Target, glycine cleavage system H protein: MALIKYTEDHEYISVEDGVGTIGITDYAQGKLGDVTFVELPKIGEKVKQGQPIAVVESVKAASDIYSPVSGEVVEINEILNDKPELINQEPEAGAWIYKLTLSDVAELDKLMDQDAYLAYASAEG

Starting nanobody: QVQLVESGGGLVQAGGSLRLSCAASESISSFTVMGWFRQAPGPEREFVATILMRDGSTYYRNSVKGRFTISRDNAKNTVYLQMNNMKPEDTAVYYCAAINISRSDPRLLDIYWGQGTQVTVSS

Computed backbone of the complex, before any changes:
């Protein structure tokens, strides 16, 4: 069963067997508007928790995507090169952005679970 | 009919401490999440800290980690925010929130707010 966690910057990570699948939340895609381009990371890229690793561009703006955890990229969702609007349609399903192997599992402990994230996202503003 | 009453706000010098209390009119264990949010002059309310009622897990805004602690006392139906090493940037009206999240549709939630308590940090 996957463990899912969220960041203050509206990224999610779904962890199974030491591999995390990362994307942005439904709340985040709604704030961005129509997504036109996704700059994917490279397989083999190493990242530390909180570092920018991808970019999502919409008609309104470009936004950095920060890594929820430290790790090494093992997979990227190349369909987003052809269909970036999938971010708007299936942000928490088919439009995952990249997967990484976690280098420090303890970093998950301080991330939000779903209830905390939903409370945070719906109450901010 | 949920009522939340904050107390403990006031003026404190930089480096000082305050403890906020939020007393609820009903059992706090019935909510999904309780927390503290704050608003400086302006329209936006920012997250400070939350606590999950089911297991007591806590979450903090990055700028307050290590300085602020959220806690609860179920017997008193009260949630607390202990604020240490306070800085002028912590100056705001602090609001207690109690949040119920629908199990069948998490996009459906109810948020109950207190009236707020002013916290002012003088340098």
């Amino acid at each position: 069963m996957a463990l899912i966690k969220y960041t203050e910057d509206h990224e999610y990570i779904s962890v199974e067997d030491g591999v995390g699948t990362i994307g942005i939340t439904d709340y985040a895609q709604g704030k961005l508007g129509d997504v036109t381009f996704v700059e994917l990371p490279k397989i083999g890229e190493k990242v530390k928790q909180g570092q920018p690793i991808a970019v999502v561009e919409s008609v309104k703006a470009a936004s950095d995507i920060y890594s929820p955890v430290s790790g090494e990229v093992v997979e990227i969702n190349e369909i987003l090169n052809d269909k970036p609007e999938l971010i708007n349609q299936e942000p928490e399903a088919g439009a995952w952005i990249y997967k990484l192997t976690l280098s420090d599992v303890a970093e998950l402990d301080k991330l939000m679970d779903q209830d905390a994230y939903l409370a945070y996202a719906s109450a901010e503003g | 009919q949920v009522q939340l009453v904050e107390s403990g706000g006031g003026l404190v010098q930089a480096g000082g401490s305050l403890r906020l209390s939020c007393a609820a009119s009903e059992s706090i264990s019935s909510f999904t999440v309780m927390g503290w949010f704050r608003q400086a002059p302006g329209p936006e309310r920012e997250f400070v800290a939350t606590i999950l009622m089911r297991d007591g897990s806590t979450y903090y805004r990055n700028s307050v980690k290590g300085r602020f602690t959220i806690s609860r006392d179920n017997a008193k139906n009260t949630v607390y925010l202990q604020m240490n090493n306070m800085k002028p940037e912590d100056t705001a009206v602090y609001y207690c929130a109690a949040i119920n999240i629908s199990r069948s549709d998490p996009r459906l939630l109810d948020i109950y707010w207190g009236q707020g308590t002013q916290v002012t940090v003088s340098s």

The site lay mainly on the target's C-terminal helix and the preceding loop. Target Asp115 was surrounded by binder Thr32, Val33, Leu52 and Ile101, and formed salt bridges with binder Arg54 and Arg103. Target Ala116, Ala119 and Ala123 offered a low, nonpolar surface along the helix.

Residues are numbered sequentially along each chain, not by an antibody scheme. All structures and effects on binding were computed, not measured.

## Mutant 1

For the T32N and I111V mutant, predicted binding deteriorated sharply. Binder Thr32 had rested against target Asp115, and binder Ile111 against target Ser122 and Ala123. The mutant could not be placed reliably, so its contacts offered no explanation, and the starting nanobody remained the working design.

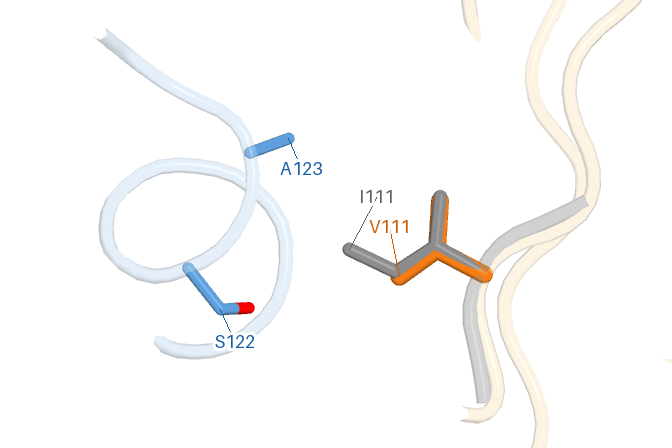
I111V overlaid on the earlier pose near target Ser122 and Ala123, with the old side chain gray, the new one orange and target residues blue. These views use one predicted model apiece and draw its polar contacts as dashes; only those that persist from model to model count as bonds in the text.

## Mutant 2

T32V with I99Y, compared with the working design, was predicted to reduce affinity greatly. Valine removed a hydroxyl beside target Asp115, while tyrosine added a polar-tipped ring where Ile99 had met target Ala119. Either could have mismatched its surroundings, but no dependable pose emerged.

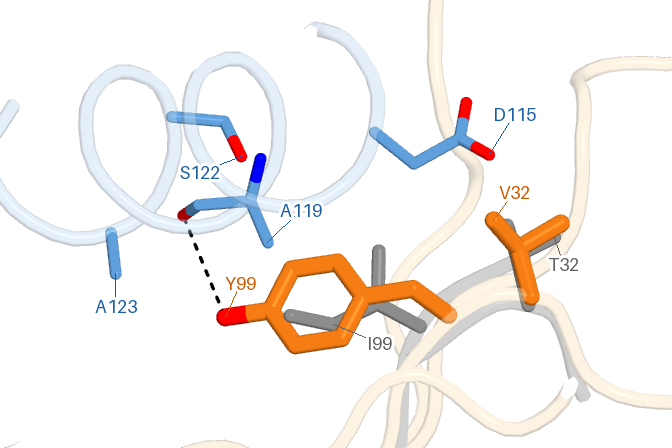
I99Y and T32V with target Asp115, Ala119, Ser122 and Ala123.

## Mutant 3

L52I and I99V together seemed highly unfavorable to modelled binding. Leu52 in CDR2 had touched target Asp115 and Ala116, and Ile99 in CDR3 had covered target Ala119. Both positions stayed aliphatic, yet the pose became uncertain, suggesting that shape mattered as well as hydrophobicity.

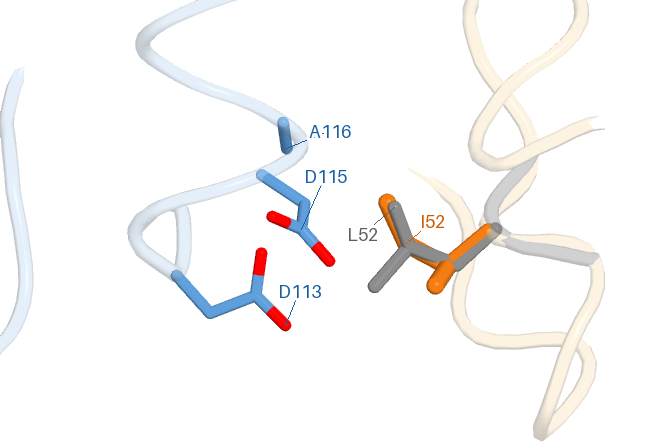
L52I overlaid on the earlier pose, with target Asp113, Asp115 and Ala116.

## Mutant 4

With L52N and I111D, computed binding fell steeply. Polar groups replaced the hydrocarbon against target Ala116 and Ala123, and no convincing arrangement was found. Alanine side chains cannot replace the water such groups lose on burial, which may explain the result.

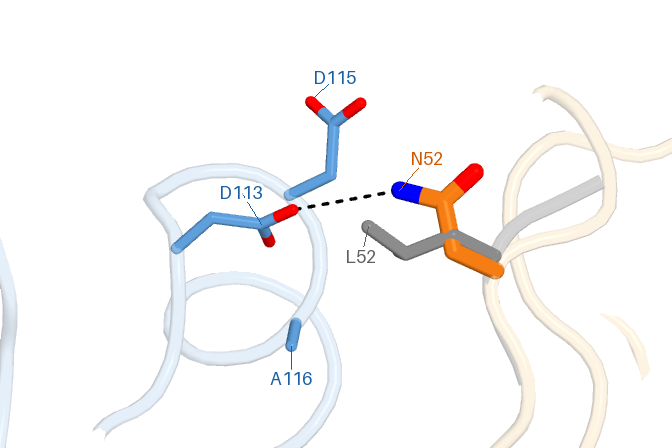
L52N with target Asp113, Asp115 and Ala116.

## Mutant 5

L52V with R54Y was predicted to enhance affinity, and both edits entered the working design. The shorter Val52 kept target Ala116 but released Asp115. Tyr54 gave up arginine's salt bridges to target Asp113 and Asp115 without finding a lasting partner, and binder Asp55 now lay near the like-charged target Asp113. These contacts did not explain the gain.

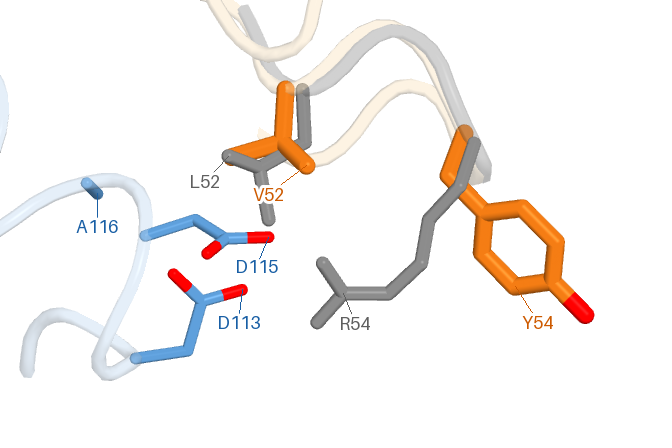
L52V and R54Y with target Asp113, Asp115 and Ala116.

## Mutant 6

Placed in the working design, Y59F and R107N appeared unfavorable to predicted binding. Phe59 retained tyrosine's contacts with target Leu111, Met112 and Ala116, while Asn107 lost arginine's glancing contact with target Asp26. The missing hydroxyl may have mattered, although the pair did not isolate it.

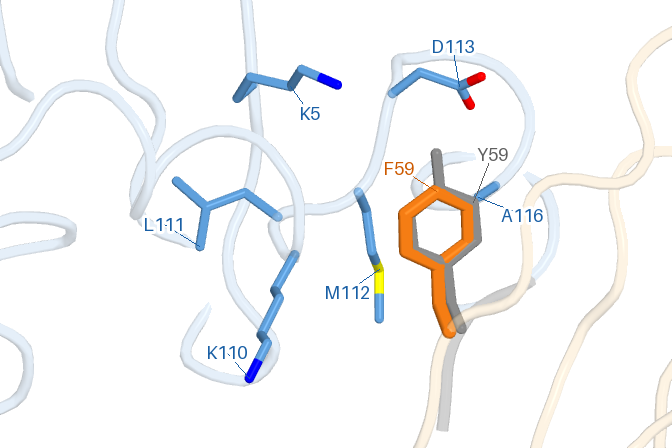
Y59F with target residues including Leu111, Met112, Asp113 and Ala116.

## Mutant 7

For T50S with R107N, modelled binding improved, and both edits were kept. Thr50 had only grazed target Ala116, and Arg107 target Asp26; neither replacement made a persistent contact, leaving the gain unexplained. Since R107N occurred here too, Y59F became the likelier liability in the previous mutant.

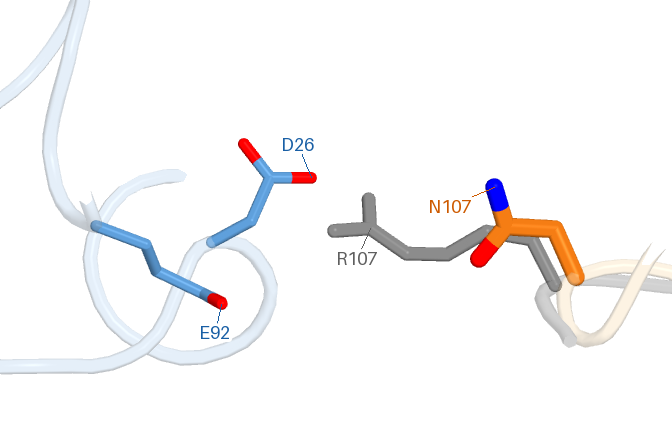
R107N with target Asp26 and Glu92.

## Mutant 8

T32D with L109Y was expected to reduce affinity severely, and gave no reliable pose. Aspartate at binder position 32 plausibly repelled the neighboring target Asp115. Tyrosine might also have been too bulky where Leu109 had met target Ser122.

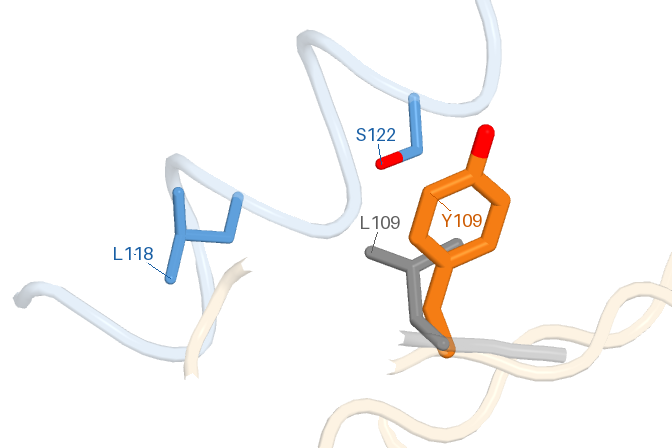
L109Y with target Leu118 and Ser122.

## Mutant 9

Y59L and R103K seemed very unfavorable to computed binding. Leucine removed the ring lying across target Leu111, Met112 and Ala116. Lysine kept the charge of Arg103, but not the guanidinium group that had paired with target Asp115. With the placement unresolved, either loss could have been responsible.

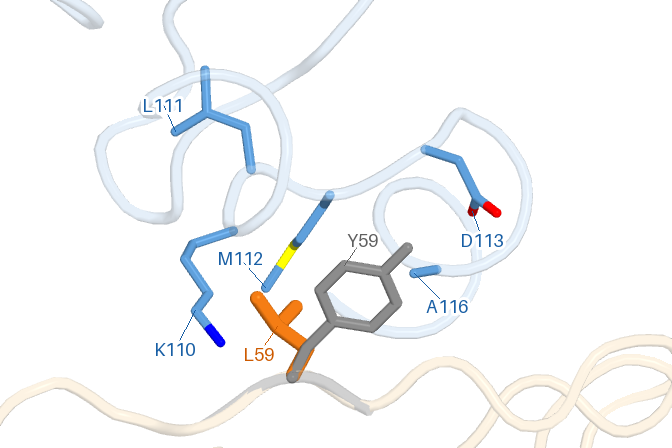
Y59L overlaid on the earlier pose, with target Lys110 through Asp113 and Ala116.

## Mutant 10

For the V52F and I111F mutant, predicted binding worsened greatly. Large rings replaced branched side chains against target Ala116 and against target Ser122 and Ala123. Crowding was a reasonable inference, though there was no trustworthy pose to confirm it.

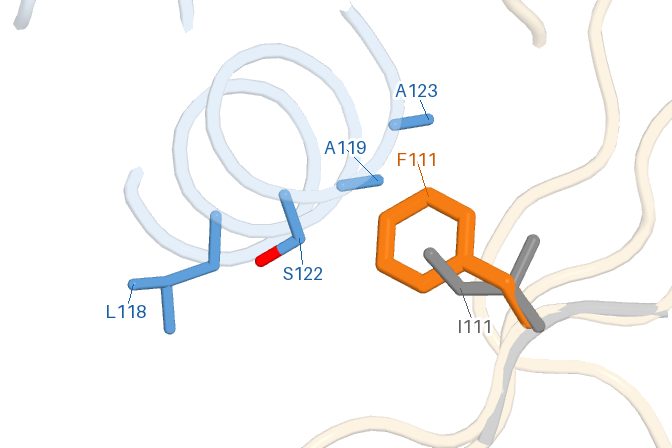
I111F overlaid on the earlier pose, with target Leu118, Ala119, Ser122 and Ala123.

## Mutant 11

Y59M with L109Y was predicted to lower affinity drastically, and the binder's placement was unclear. Flexible methionine may have been a poor substitute for a flat ring against target Leu111 and Met112. However, Tyr109, replacing the leucine beside target Ser122, had already appeared in another large loss.

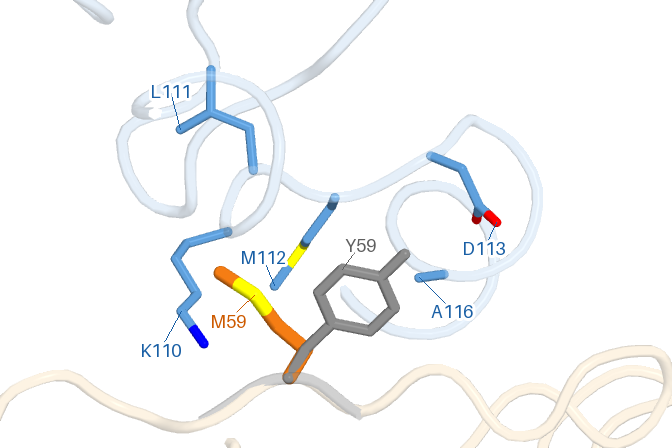
Y59M overlaid on the earlier pose, with target Lys110 through Asp113 and Ala116.

## Mutant 12

M53L and I99F appeared favorable to modelled binding and joined the working design. Phe99 kept target Ala119 and reached Ala123, which binder Ile111 relinquished. Binder residue 53 had no stable target contact before or after, but its neighbor Tyr54 now leaned on target Asp115 and hydrogen-bonded to it. A broad ring plausibly suited the low alanine surface, although M53L may have helped by adjusting CDR2.

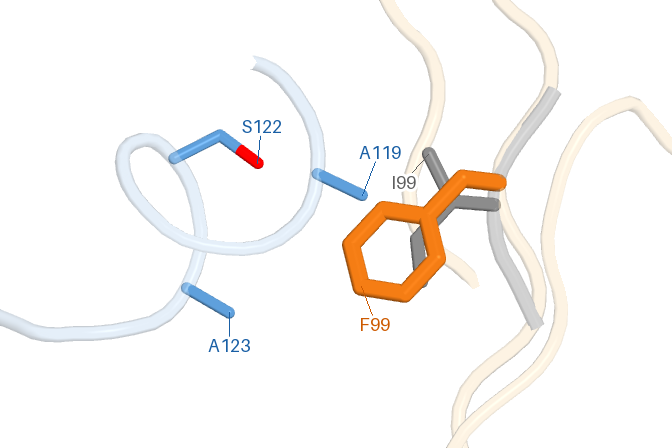
I99F with target Ala119, Ser122 and Ala123.

## Mutant 13

With Y59H and F99Y, computed binding deteriorated markedly, leaving no credible pose. By now Tyr59 also hydrogen-bonded to the backbone of target Asp113, which the shorter histidine might not reach. Tyr99 added a hydroxyl to the ring covering the target's alanines, where it may have lacked a partner.

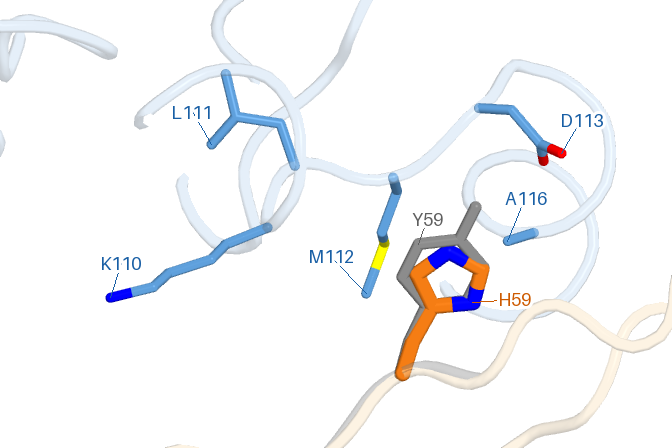
Y59H overlaid on the earlier pose, with target Lys110 through Asp113 and Ala116.

## Mutant 14

S102T with I111V was predicted to roughly preserve affinity, and was not adopted. Neither Ser102 nor Thr102 engaged the target consistently. Val111 only brushed target Ser122, while binder Pro106 gained contact with target Leu118. This tolerance cast suspicion on T32N in the first mutant, although the surrounding sequence had since changed.

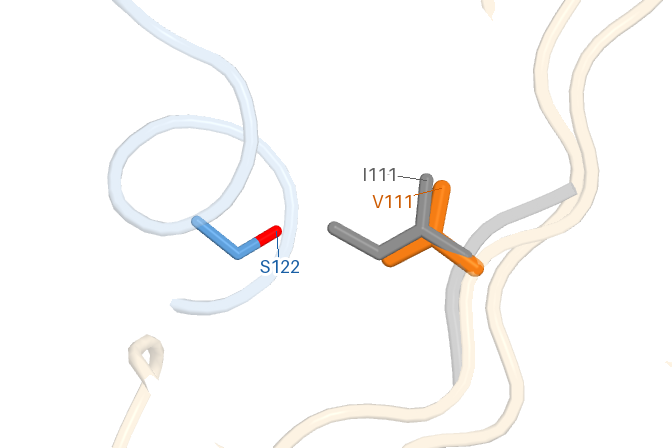
I111V with target Ser122.

## Mutant 15

Y59L and F99D seemed strongly unfavorable to predicted binding, and no settled pose resulted. Leu59 had no hydroxyl to offer the backbone of target Asp113. Asp99 substituted a charge for the ring over target Ala119 and Ala123, probably a poor match for their methyl groups.

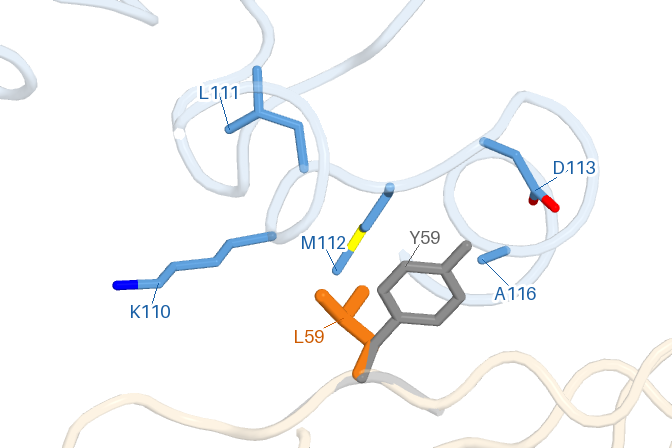
Y59L overlaid on the earlier pose, with target Lys110 through Asp113 and Ala116.

## Mutant 16

For the reversions S50T and Y54R, modelled binding deteriorated, so neither was kept. Thr50 skimmed target Ala116, much as Ser50 now did. Arg54 traded tyrosine's packing and hydrogen bond for a salt bridge with target Asp115, while binder Phe47 and Tyr59 gained packing against target Glu8 and Asp113, respectively. The salt bridge may not have repaid the loss of the ring, but the edits were not separated.

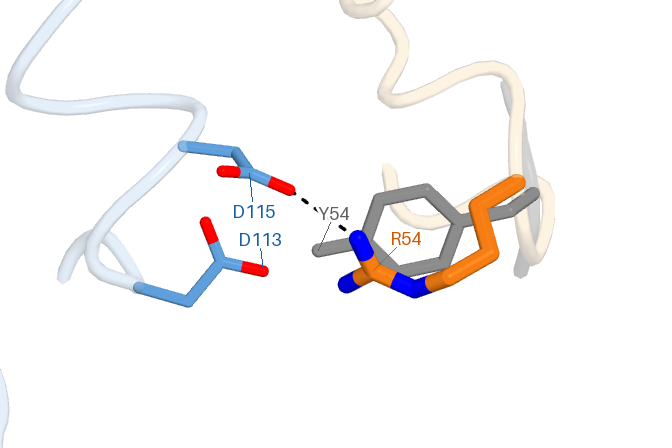
Y54R with target Asp113 and Asp115.

## The resulting design

The best design was mutant 12, carrying T50S, L52V, M53L, R54Y, I99F and R107N. It was predicted to bind far better than the start, with moderate confidence in its interface.

Final sequence: QVQLVESGGGLVQAGGSLRLSCAASESISSFTVMGWFRQAPGPEREFVASIVLYDGSTYYRNSVKGRFTISRDNAKNTVYLQMNNMKPEDTAVYYCAAFNISRSDPNLLDIYWGQGTQVTVSS

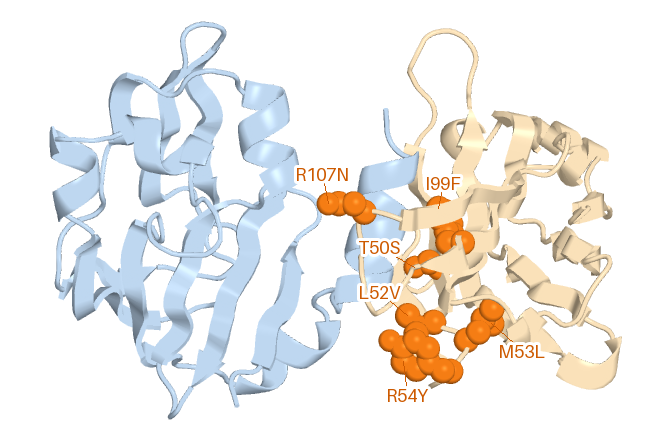
The final complex, with the target pale blue, the binder pale orange and side chains that differ from the start as orange spheres.

The predictions favored nonpolar cover for the target's alanines: binder Phe99 over Ala119 and Ala123, supported by binder Val33, Phe37 and Trp113. They favored tyrosine at binder position 59, lying against target Leu111, Met112 and Ala116 and hydrogen-bonding to the Asp113 backbone, with binder Phe47 against target Met112 and Tyr120. Around target Asp115, the preferred binder set was Thr32 and Ile101 for packing, Tyr54 for a hydrogen bond and Arg103 for a salt bridge. Aliphatic side chains suited binder positions 52, 109 and 111.

The predictions disfavored replacing binder Thr32 or Tyr59, putting acidic groups against the helix, using tyrosine at binder position 99, and adding rings at binder positions 52, 109 or 111. Each of these cautions rested on paired edits, so none was established for a single residue.